# Designing a minibinder against OHCU decarboxylase

How does a small helical protein hold on to a surface that mixes oily side chains, charges and exposed loop backbone? Nonpolar groups favor burial, while polar groups need new partners when their water is displaced. That is the problem posed by this site on 2-oxo-4-hydroxy-4-carboxy-5-ureidoimidazoline (OHCU) decarboxylase from Acidobacteriota.

The target sequence: MPDFKDLDGPIEKLNRMSPDERRAALLSCCGSERWAEEVSGLLPMWDVGQLLILGERVWRELGREDWLEAFRAHPKIGERRAAATACEEARRWSEREQSRAREASTETLAALAEANREYEEKFGFIFIVCATGKSAEEMLSLLRARMRNDAETELRVAVEEQWRITELRIKKLLDV

The 70-residue starting binder: NSSLSEKEYKRRQFENGLNFLKILVKDFAKEHSEEEVEEFLEKIFERVKELFGEEEAKIAVKVLREELAQ

Computed backbone of the complex, before any changes:
Amino acid sequence: MPDFKDLDGPIEKLNRMSPDERRAALLSCCGSERWAEEVSGLLPMWDVGQLLILGERVWRELGREDWLEAFRAHPKIGERRAAATACEEARRWSEREQSRAREASTETLAALAEANREYEEKFGFIFIVCATGKSAEEMLSLLRARMRNDAETELRVAVEEQWRITELRIKKLLDV
Amino acid sequence: NSSLSEKEYKRRQFENGLNFLKILVKDFAKEHSEEEVEEFLEKIFERVKELFGEEEAKIAVKVLREELAQ
């Protein structure tokens, strides 16, 4: 068993950040100001597991406007600008995703762009998916399947997907 | 300033963890037997003992039992 005093556990990176650094790190994981502030107020924590459990509870107990704020922080498919605040790990992850999307046929990209417009018109927010390693064709298929949901169901699916994104980014932020 | 005295850092870490555990054990107790809850408290005792020491582990379990009795 490692000596607790002699090791920096993954959570220690976040526990010992300045308030400004901590807020920025948390915002890079989830674009809700309220989520970042509430989670920051729960630090220091015992371990990454505690962070993931508490982070998820805070996320799920937010209001609709807080969820929508987080959704707006994501880039639309094909846009490069919205990820400017992402942590280094999230930037690398985004770059892998962009590489695969660039390999899609012109027809697939056009279909996805049109599908995204229809989705946003129907639901009032952009398509949110934890898209790690997915092709443009896979994303189009998921979008079309989810277009059949009613608005309340789709909001809850998007909330689930946002948490999966946030969870991955926390793990990347803390190297776990 | 992110720098806390080590004593204050440990105190806050313990308190924040305990507040989290109050939530966790209450949720766990809603869907599990009393025997399962006791096993969970034993695991919590060992984890807190590892992190903070035996006296803190005793305090934590006492507080959690009081929370479950509410």
């Amino acid at each position: 068993m490692p000596d607790f005093k002699d090791l920096d556990g993954p959570i220690e990176k976040l526990n010992r950040m300045s308030p400004d650094e901590r807020r920025a790190a948390l915002l890079s994981c989830c674009g809700s100001e309220r989520w970042a502030e509430e989670v920051s107020g729960l630090l220091p924590m015992w371990d990454v597991g505690q962070l993931l459990i508490l982070g998820e509870r805070v996320w799920r107990e937010l209001g609709r406007e807080d969820w929508l704020e987080a959704f707006r922080a994501h880039p639309k498919i094909g846009e490069r600008r919205a990820a400017a605040t992402a942590c280094e790990e999230a930037r690398r992850w985004s770059e892998r995703e962009q590489s695969r999307a660039r390999e899609a046929s012109t027809e697939t990209l056009a279909a996805l762009a049109e599908a995204n417009r229809e989705y946003e018109e129907k639901f009032g927010f952009i398509f949110i998916v934890c898209a790690t390693g997915k092709s443009a064709e896979e994303m189009l298929s998921l979008l079309r399947a989810r277009m059949r949901n009613d608005a309340e169901t789709e909001l809850r699916v998007a909330v689930e997907e946002q948490w999966r994104i946030t969870e991955l980014r926390i793990k990347k932020l803390l190297d776990v | 300033n992110s720098s806390l005295s080590e004593k204050e850092y440990k105190r806050r870490q313990f308190e924040n963890g305990l507040n989290f555990l109050k939530i966790l054990v209450k949720d766990f107790a809603k869907e599990h037997s009393e025997e399962e809850v006791e096993e969970f408290l034993e695991k919590i005792f060992e984890r807190v003992k590892e992190l903070f020491g035996e006296e803190e582990a005793k305090i934590a379990v006492k507080v959690l039992r009081e929370e479950l009795a509410q």

Every structure and binding outcome here comes from computation, with no experiment behind it. Each design makes substitutions in the parent, the best binder so far, and is compared with it.

## 1. What does Q13F/G17L do?

In the binder's first helix, Gln13 lies against the target's Pro44, Met45 and Trp46 and hydrogen-bonds to the Met45 backbone. Gly17 grazes target Trp46 and Gln50. The design underperforms in silico, with no reliable pose. A lost hydrogen bond or crowding could be responsible.

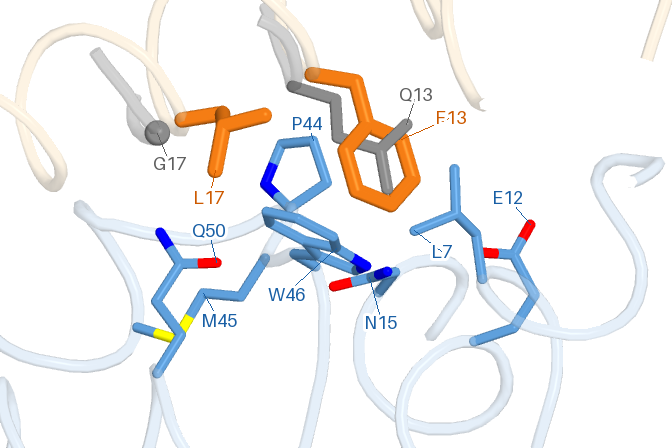
Q13F/G17L near target Pro44, Met45, Trp46 and Gln50, with old side chains gray, new ones orange and target residues blue. Each close-up shows one of several predicted models, with close polar atoms joined by dashes; the discussion ignores those that don't recur across predictions.

## 2. How does Q13F/I23D compare?

Gln13 again gives up its amide, while Ile23, which rests on target Arg57, becomes acidic. This is expected to be a weaker binder. Phe13 adds contact with target Leu7 but cannot make the Met45 hydrogen bond, and Asp23 hardly reaches Arg57. Opposite charges nearby do not guarantee a salt bridge.

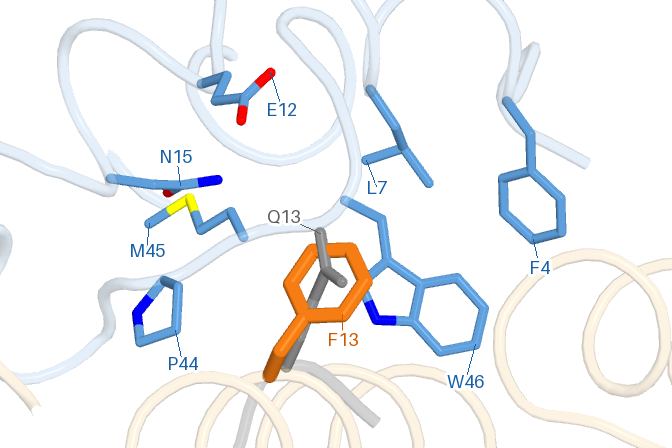
Q13F beside target Leu7, Pro44, Met45 and Trp46.

## 3. What follows from F20Y/I23P?

The binder's Phe20 covers target Gln50, Ile53 and Leu54, with Ile23 against target Arg57. The pair is inferior by the score. The pose shifts, Tyr20 keeps only Gln50, Pro23 loses contact, and binder Asp27 loses its salt bridge to Arg57. Proline probably distorts the helix, and the added hydroxyl may suit the oily patch poorly.

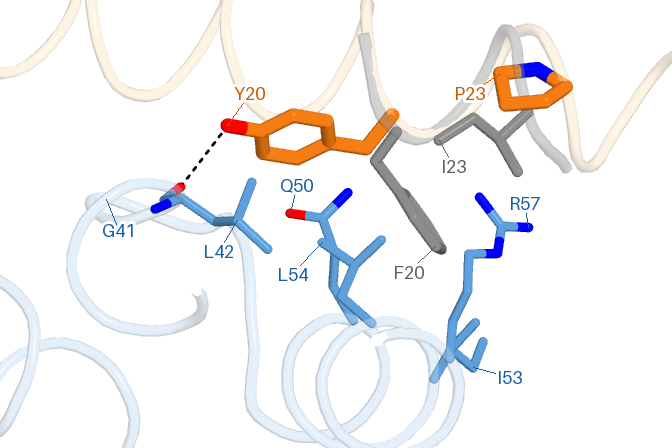
F20Y/I23P with target Gln50, Ile53, Leu54 and Arg57.

## 4. What happens with N16D/F52D?

Binder Asn16 hydrogen-bonds to the backbone of target Leu42, Leu43 and Pro44, and Phe52, in the second helix, touches target Trp46. The design underperforms badly in silico and has no dependable pose. Aspartate cannot donate hydrogen bonds as asparagine does, and either new charge could be costly to bury.

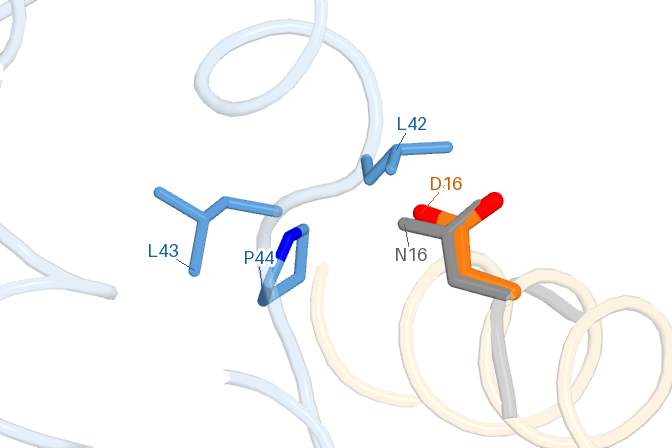
N16D laid onto the earlier design's pose, beside target Leu42, Leu43 and Pro44.

## 5. What is the effect of R12Q?

The binder's Arg12 leans on target Pro44. With glutamine there, the design is about level by the score. Gln12 keeps that contact, so the charge seems dispensable, although binder Asn16 loses two hydrogen bonds.

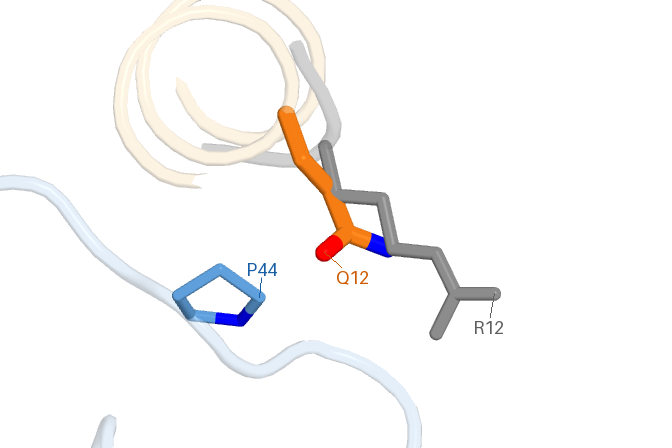
R12Q next to target Pro44.

## 6. Where does L21M/I23L lead?

Both substitutions are conservative: Leu21 contacts target Trp46, and Ile23 contacts target Arg57. The result is expected to be a much stronger binder and becomes the parent.

Met21 stays on Trp46, while Leu23 only brushes Arg57. Binder Ile44 now reaches Trp46, and the Gly17 backbone hydrogen-bonds to target Gln50. Flexible methionine may let the helices settle around the tryptophan, and leucine favors helices more than isoleucine does. Neither substitution can be credited alone.

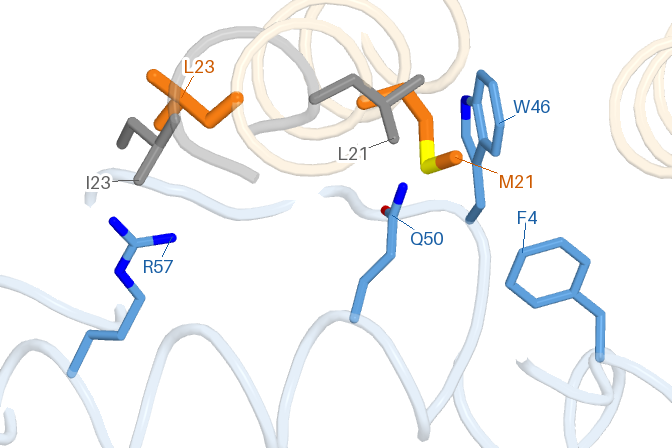
L21M/I23L with target Phe4, Trp46, Gln50 and Arg57.

## 7. Does L18V make a difference?

Binder Leu18 only skims target Trp46. Yet the valine design underperforms in silico. Val18 is equally peripheral, but binder Asn16 loses its bond to target Leu43, and binder Arg47 leaves target Phe4. Valine branches at its beta carbon, which may unsettle the helix.

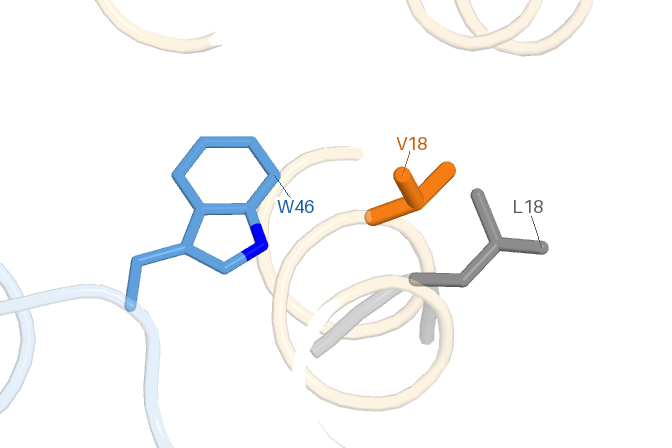
L18V near target Trp46.

## 8. How does F14I/L51Y fare?

The backbone of binder Phe14 hydrogen-bonds to target Trp46, while Leu51 touches target Asp8 and Trp46. This design is far inferior by the score, and its pose is uncertain. Isoleucine may weaken the helix, or tyrosine may be too bulky.

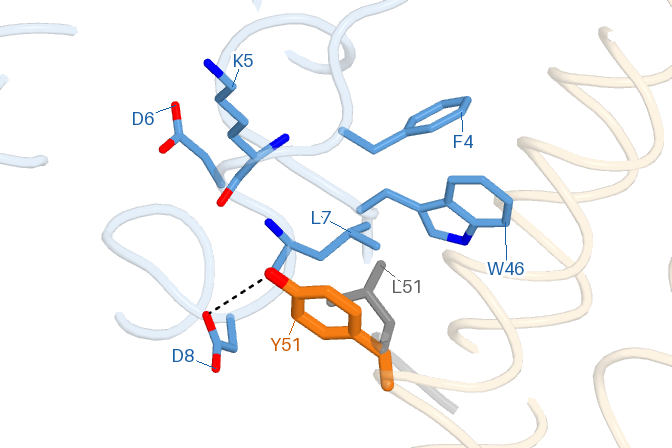
L51Y among target Phe4, Leu7, Asp8 and Trp46.

## 9. What comes of Q13Y/L18Y?

Tyrosines replace Gln13, partner of the target's Met45 backbone, and Leu18, at the fringe of target Trp46. A much weaker binder is expected. Tyr13 adds target Phe4 and Leu7 to its contacts, and Tyr18 stays marginal. The Met45 hydrogen bond disappears, as do backbone bonds from binder Phe14 and Gly17. Extra packing apparently does not compensate.

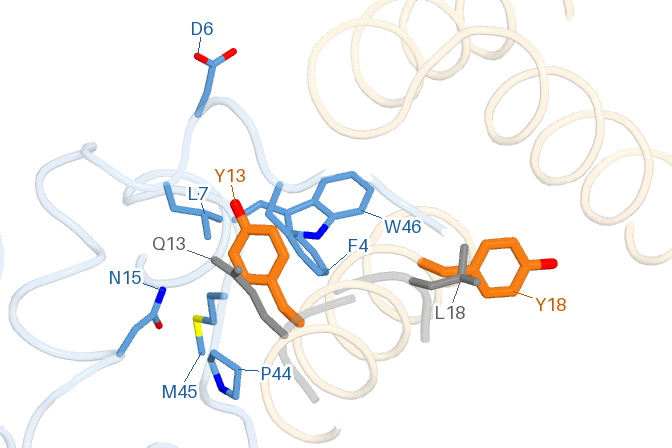
Q13Y/L18Y near target Phe4, Leu7, Pro44, Met45 and Trp46.

## 10. How does F40K affect the complex?

Binder Phe40 rests against Met1 and Phe4 at the target's N-terminus. The lysine design performs much like the parent in silico. Lys40 has no lasting target contact, suggesting that this packing contributes little.

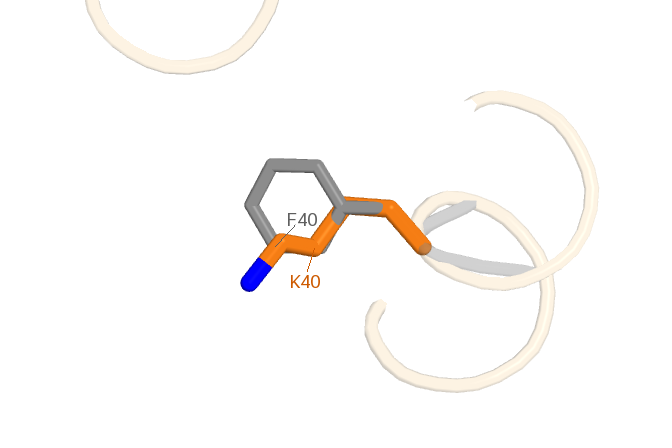
F40K with the old binder laid onto the new pose and no target residue close enough to draw.

## 11. What does R12K/Q13L bring?

Arg12 touches target Pro44, and Gln13 binds the target's Met45 backbone. By the score, the design is inferior. Lys12 keeps its contact, while Leu13 gains target Leu7 but lacks the Met45 bond. Since position 12 tolerates glutamine, suspicion falls on Q13L.

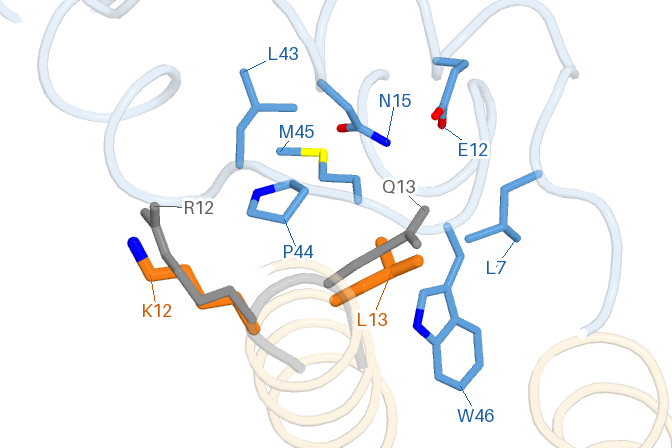
R12K/Q13L beside target Leu7, Pro44, Met45 and Trp46.

## 12. Does E39D matter?

Binder Glu39 has no persistent contact with the target. Shortening it leaves the expected binding about the same. Asp39 also stays clear and keeps the charge, though binder Ile44 slips off target Trp46.

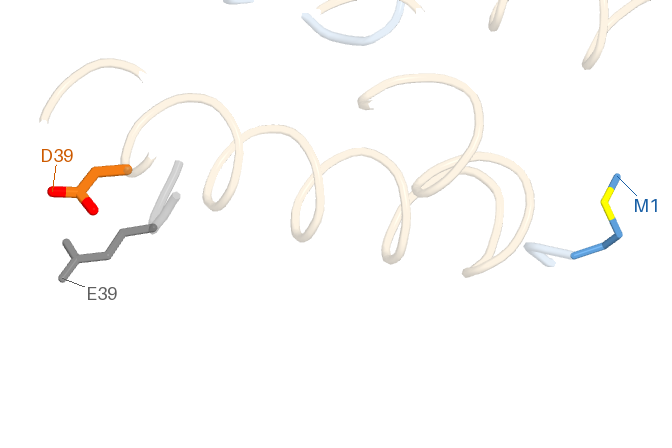
E39D with target Met1.

## 13. What about Q13M/F28Y?

Methionine replaces Gln13 along the target's Pro44–Trp46 loop, and Phe28, which touches target Met1, gains a hydroxyl. In silico, the design underperforms by a wide margin. Met13 preserves the packing but not the Met45 hydrogen bond, and Tyr28 loses its contact. Similar shape seems insufficient at position 13, though F28Y may share the blame.

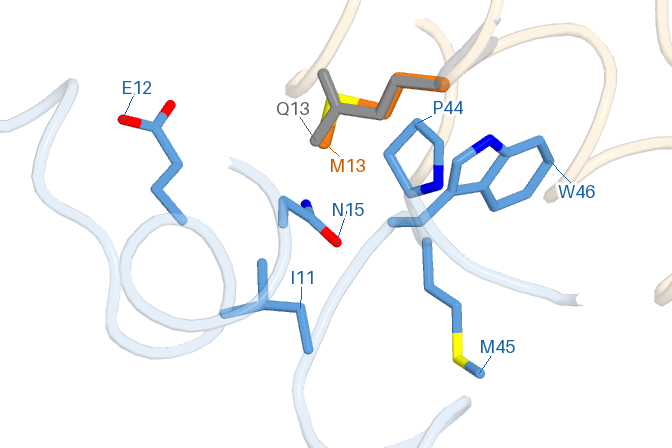
Q13M against target Pro44, Met45 and Trp46.

## 14. What does G17L do alone?

Binder Gly17 hydrogen-bonds to target Gln50 through its backbone. With leucine there, the design is expected to be a far weaker binder. Leu17 touches target Trp46, but the Gln50 bond goes, along with hydrogen bonds from binder Gln13, Phe14 and Asn16. The side chain probably wedges the helix away from the target.

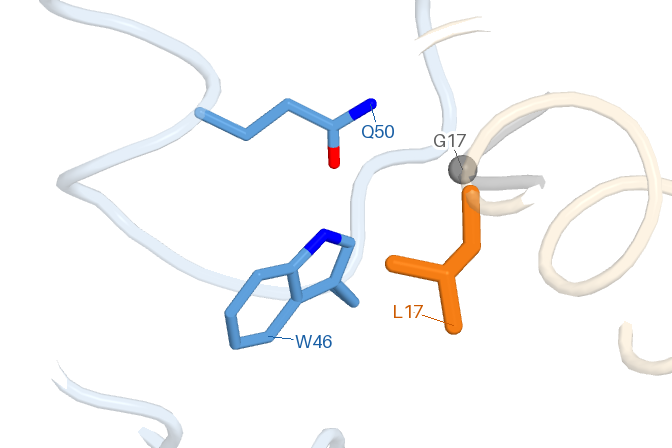
G17L with target Trp46 and Gln50.

## 15. How does R12H/L51Q turn out?

Arg12 sits on target Pro44, and Leu51 on target Asp8 and Trp46. The score barely distinguishes this design from the parent. His12 retains Pro44, while Gln51 keeps Asp8 and hydrogen-bonds to the Trp46 backbone, perhaps offsetting the lost nonpolar packing.

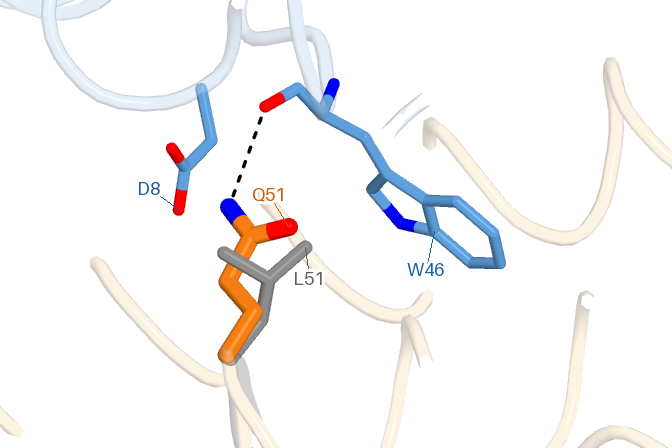
R12H/L51Q, showing Gln51 beside target Asp8 and Trp46.

## 16. What results from R12Q/L18I?

Arg12 contacts target Pro44, and Leu18 lightly touches target Trp46. The combination underperforms in silico. Gln12 holds its contact and Ile18 packs against Trp46, but binder Phe14 loses its backbone bond. R12Q is neutral on the earlier parent, which points to isoleucine, beta-branched like valine.

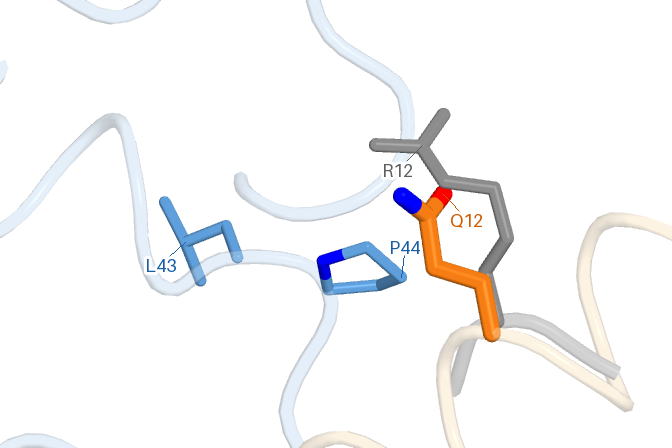
R12Q alongside target Leu43 and Pro44.

## 17. And G17Y?

An aromatic side chain replaces Gly17, whose backbone binds target Gln50. The design is markedly inferior by the score, and no trustworthy pose emerges. As with leucine, lack of room is the likely cause.

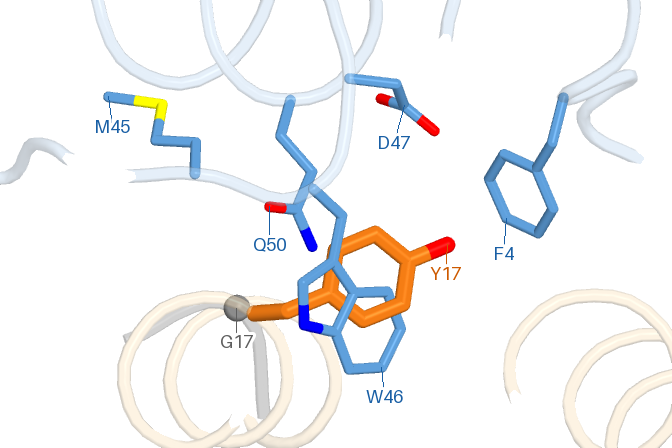
G17Y laid onto the earlier design's pose, near target Met45, Trp46, Asp47 and Gln50.

## 18. What does F52Q change?

Binder Phe52 lies against target Trp46. The glutamine design outperforms the parent in silico and is carried forward. Gln52 still touches Trp46, and a slimmer polar side chain may suit this spot. The contacts do not explain the gain, since binder residues 13, 14 and 17 lose backbone hydrogen bonds.

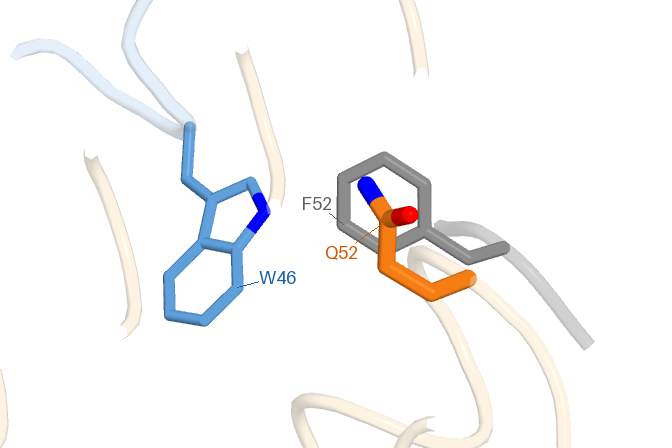
F52Q next to target Trp46.

## What this target wants

The best design carries L21M/I23L/F52Q. It has a confidently predicted interface and is expected to be a much stronger binder than the starting design.

Its sequence: NSSLSEKEYKRRQFENGLNFMKLLVKDFAKEHSEEEVEEFLEKIFERVKELQGEEEAKIAVKVLREELAQ

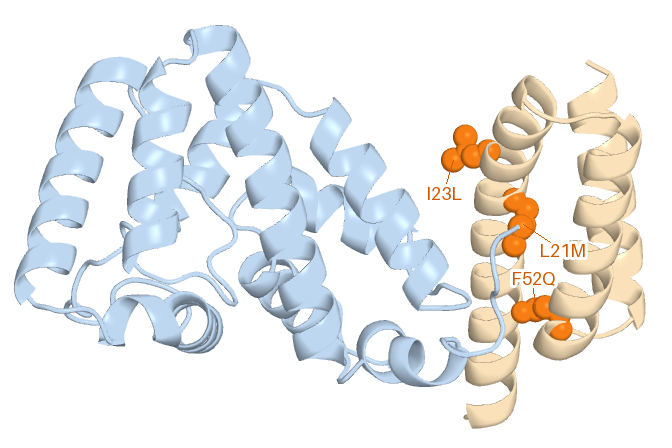
The final complex, with the target pale blue, the binder pale orange and side chains that differ from the start as orange spheres.

The predictions favor a binder that surrounds target Trp46 while satisfying the neighboring loop backbone. Binder Gln13 and Asn16 supply amides for that backbone, although neither is tested alone. Glycine at 17 appears to allow a close approach. Met21, Val48, Leu51 and Gln52 pack around the tryptophan, and Phe20 covers target Ile53 and Leu54, with Leu23 against target Arg57.

Untested polar contacts complete the interface: binder Glu6, Asp27 and Arg47 pair with target Arg16, Arg57 and Asp47, respectively, and binder Tyr9 hydrogen-bonds to target Glu12 and Asn15.

Binder positions 12, 39 and 40 look tolerant, and 51 appears to accept glutamine. The predictions argue against bulk at 17, beta-branching at 18 and trading Gln13's hydrogen bond for more packing. With less certainty, they also disfavor aspartate at 16 or 52, tyrosine at 20 or 51, and proline or aspartate at 23.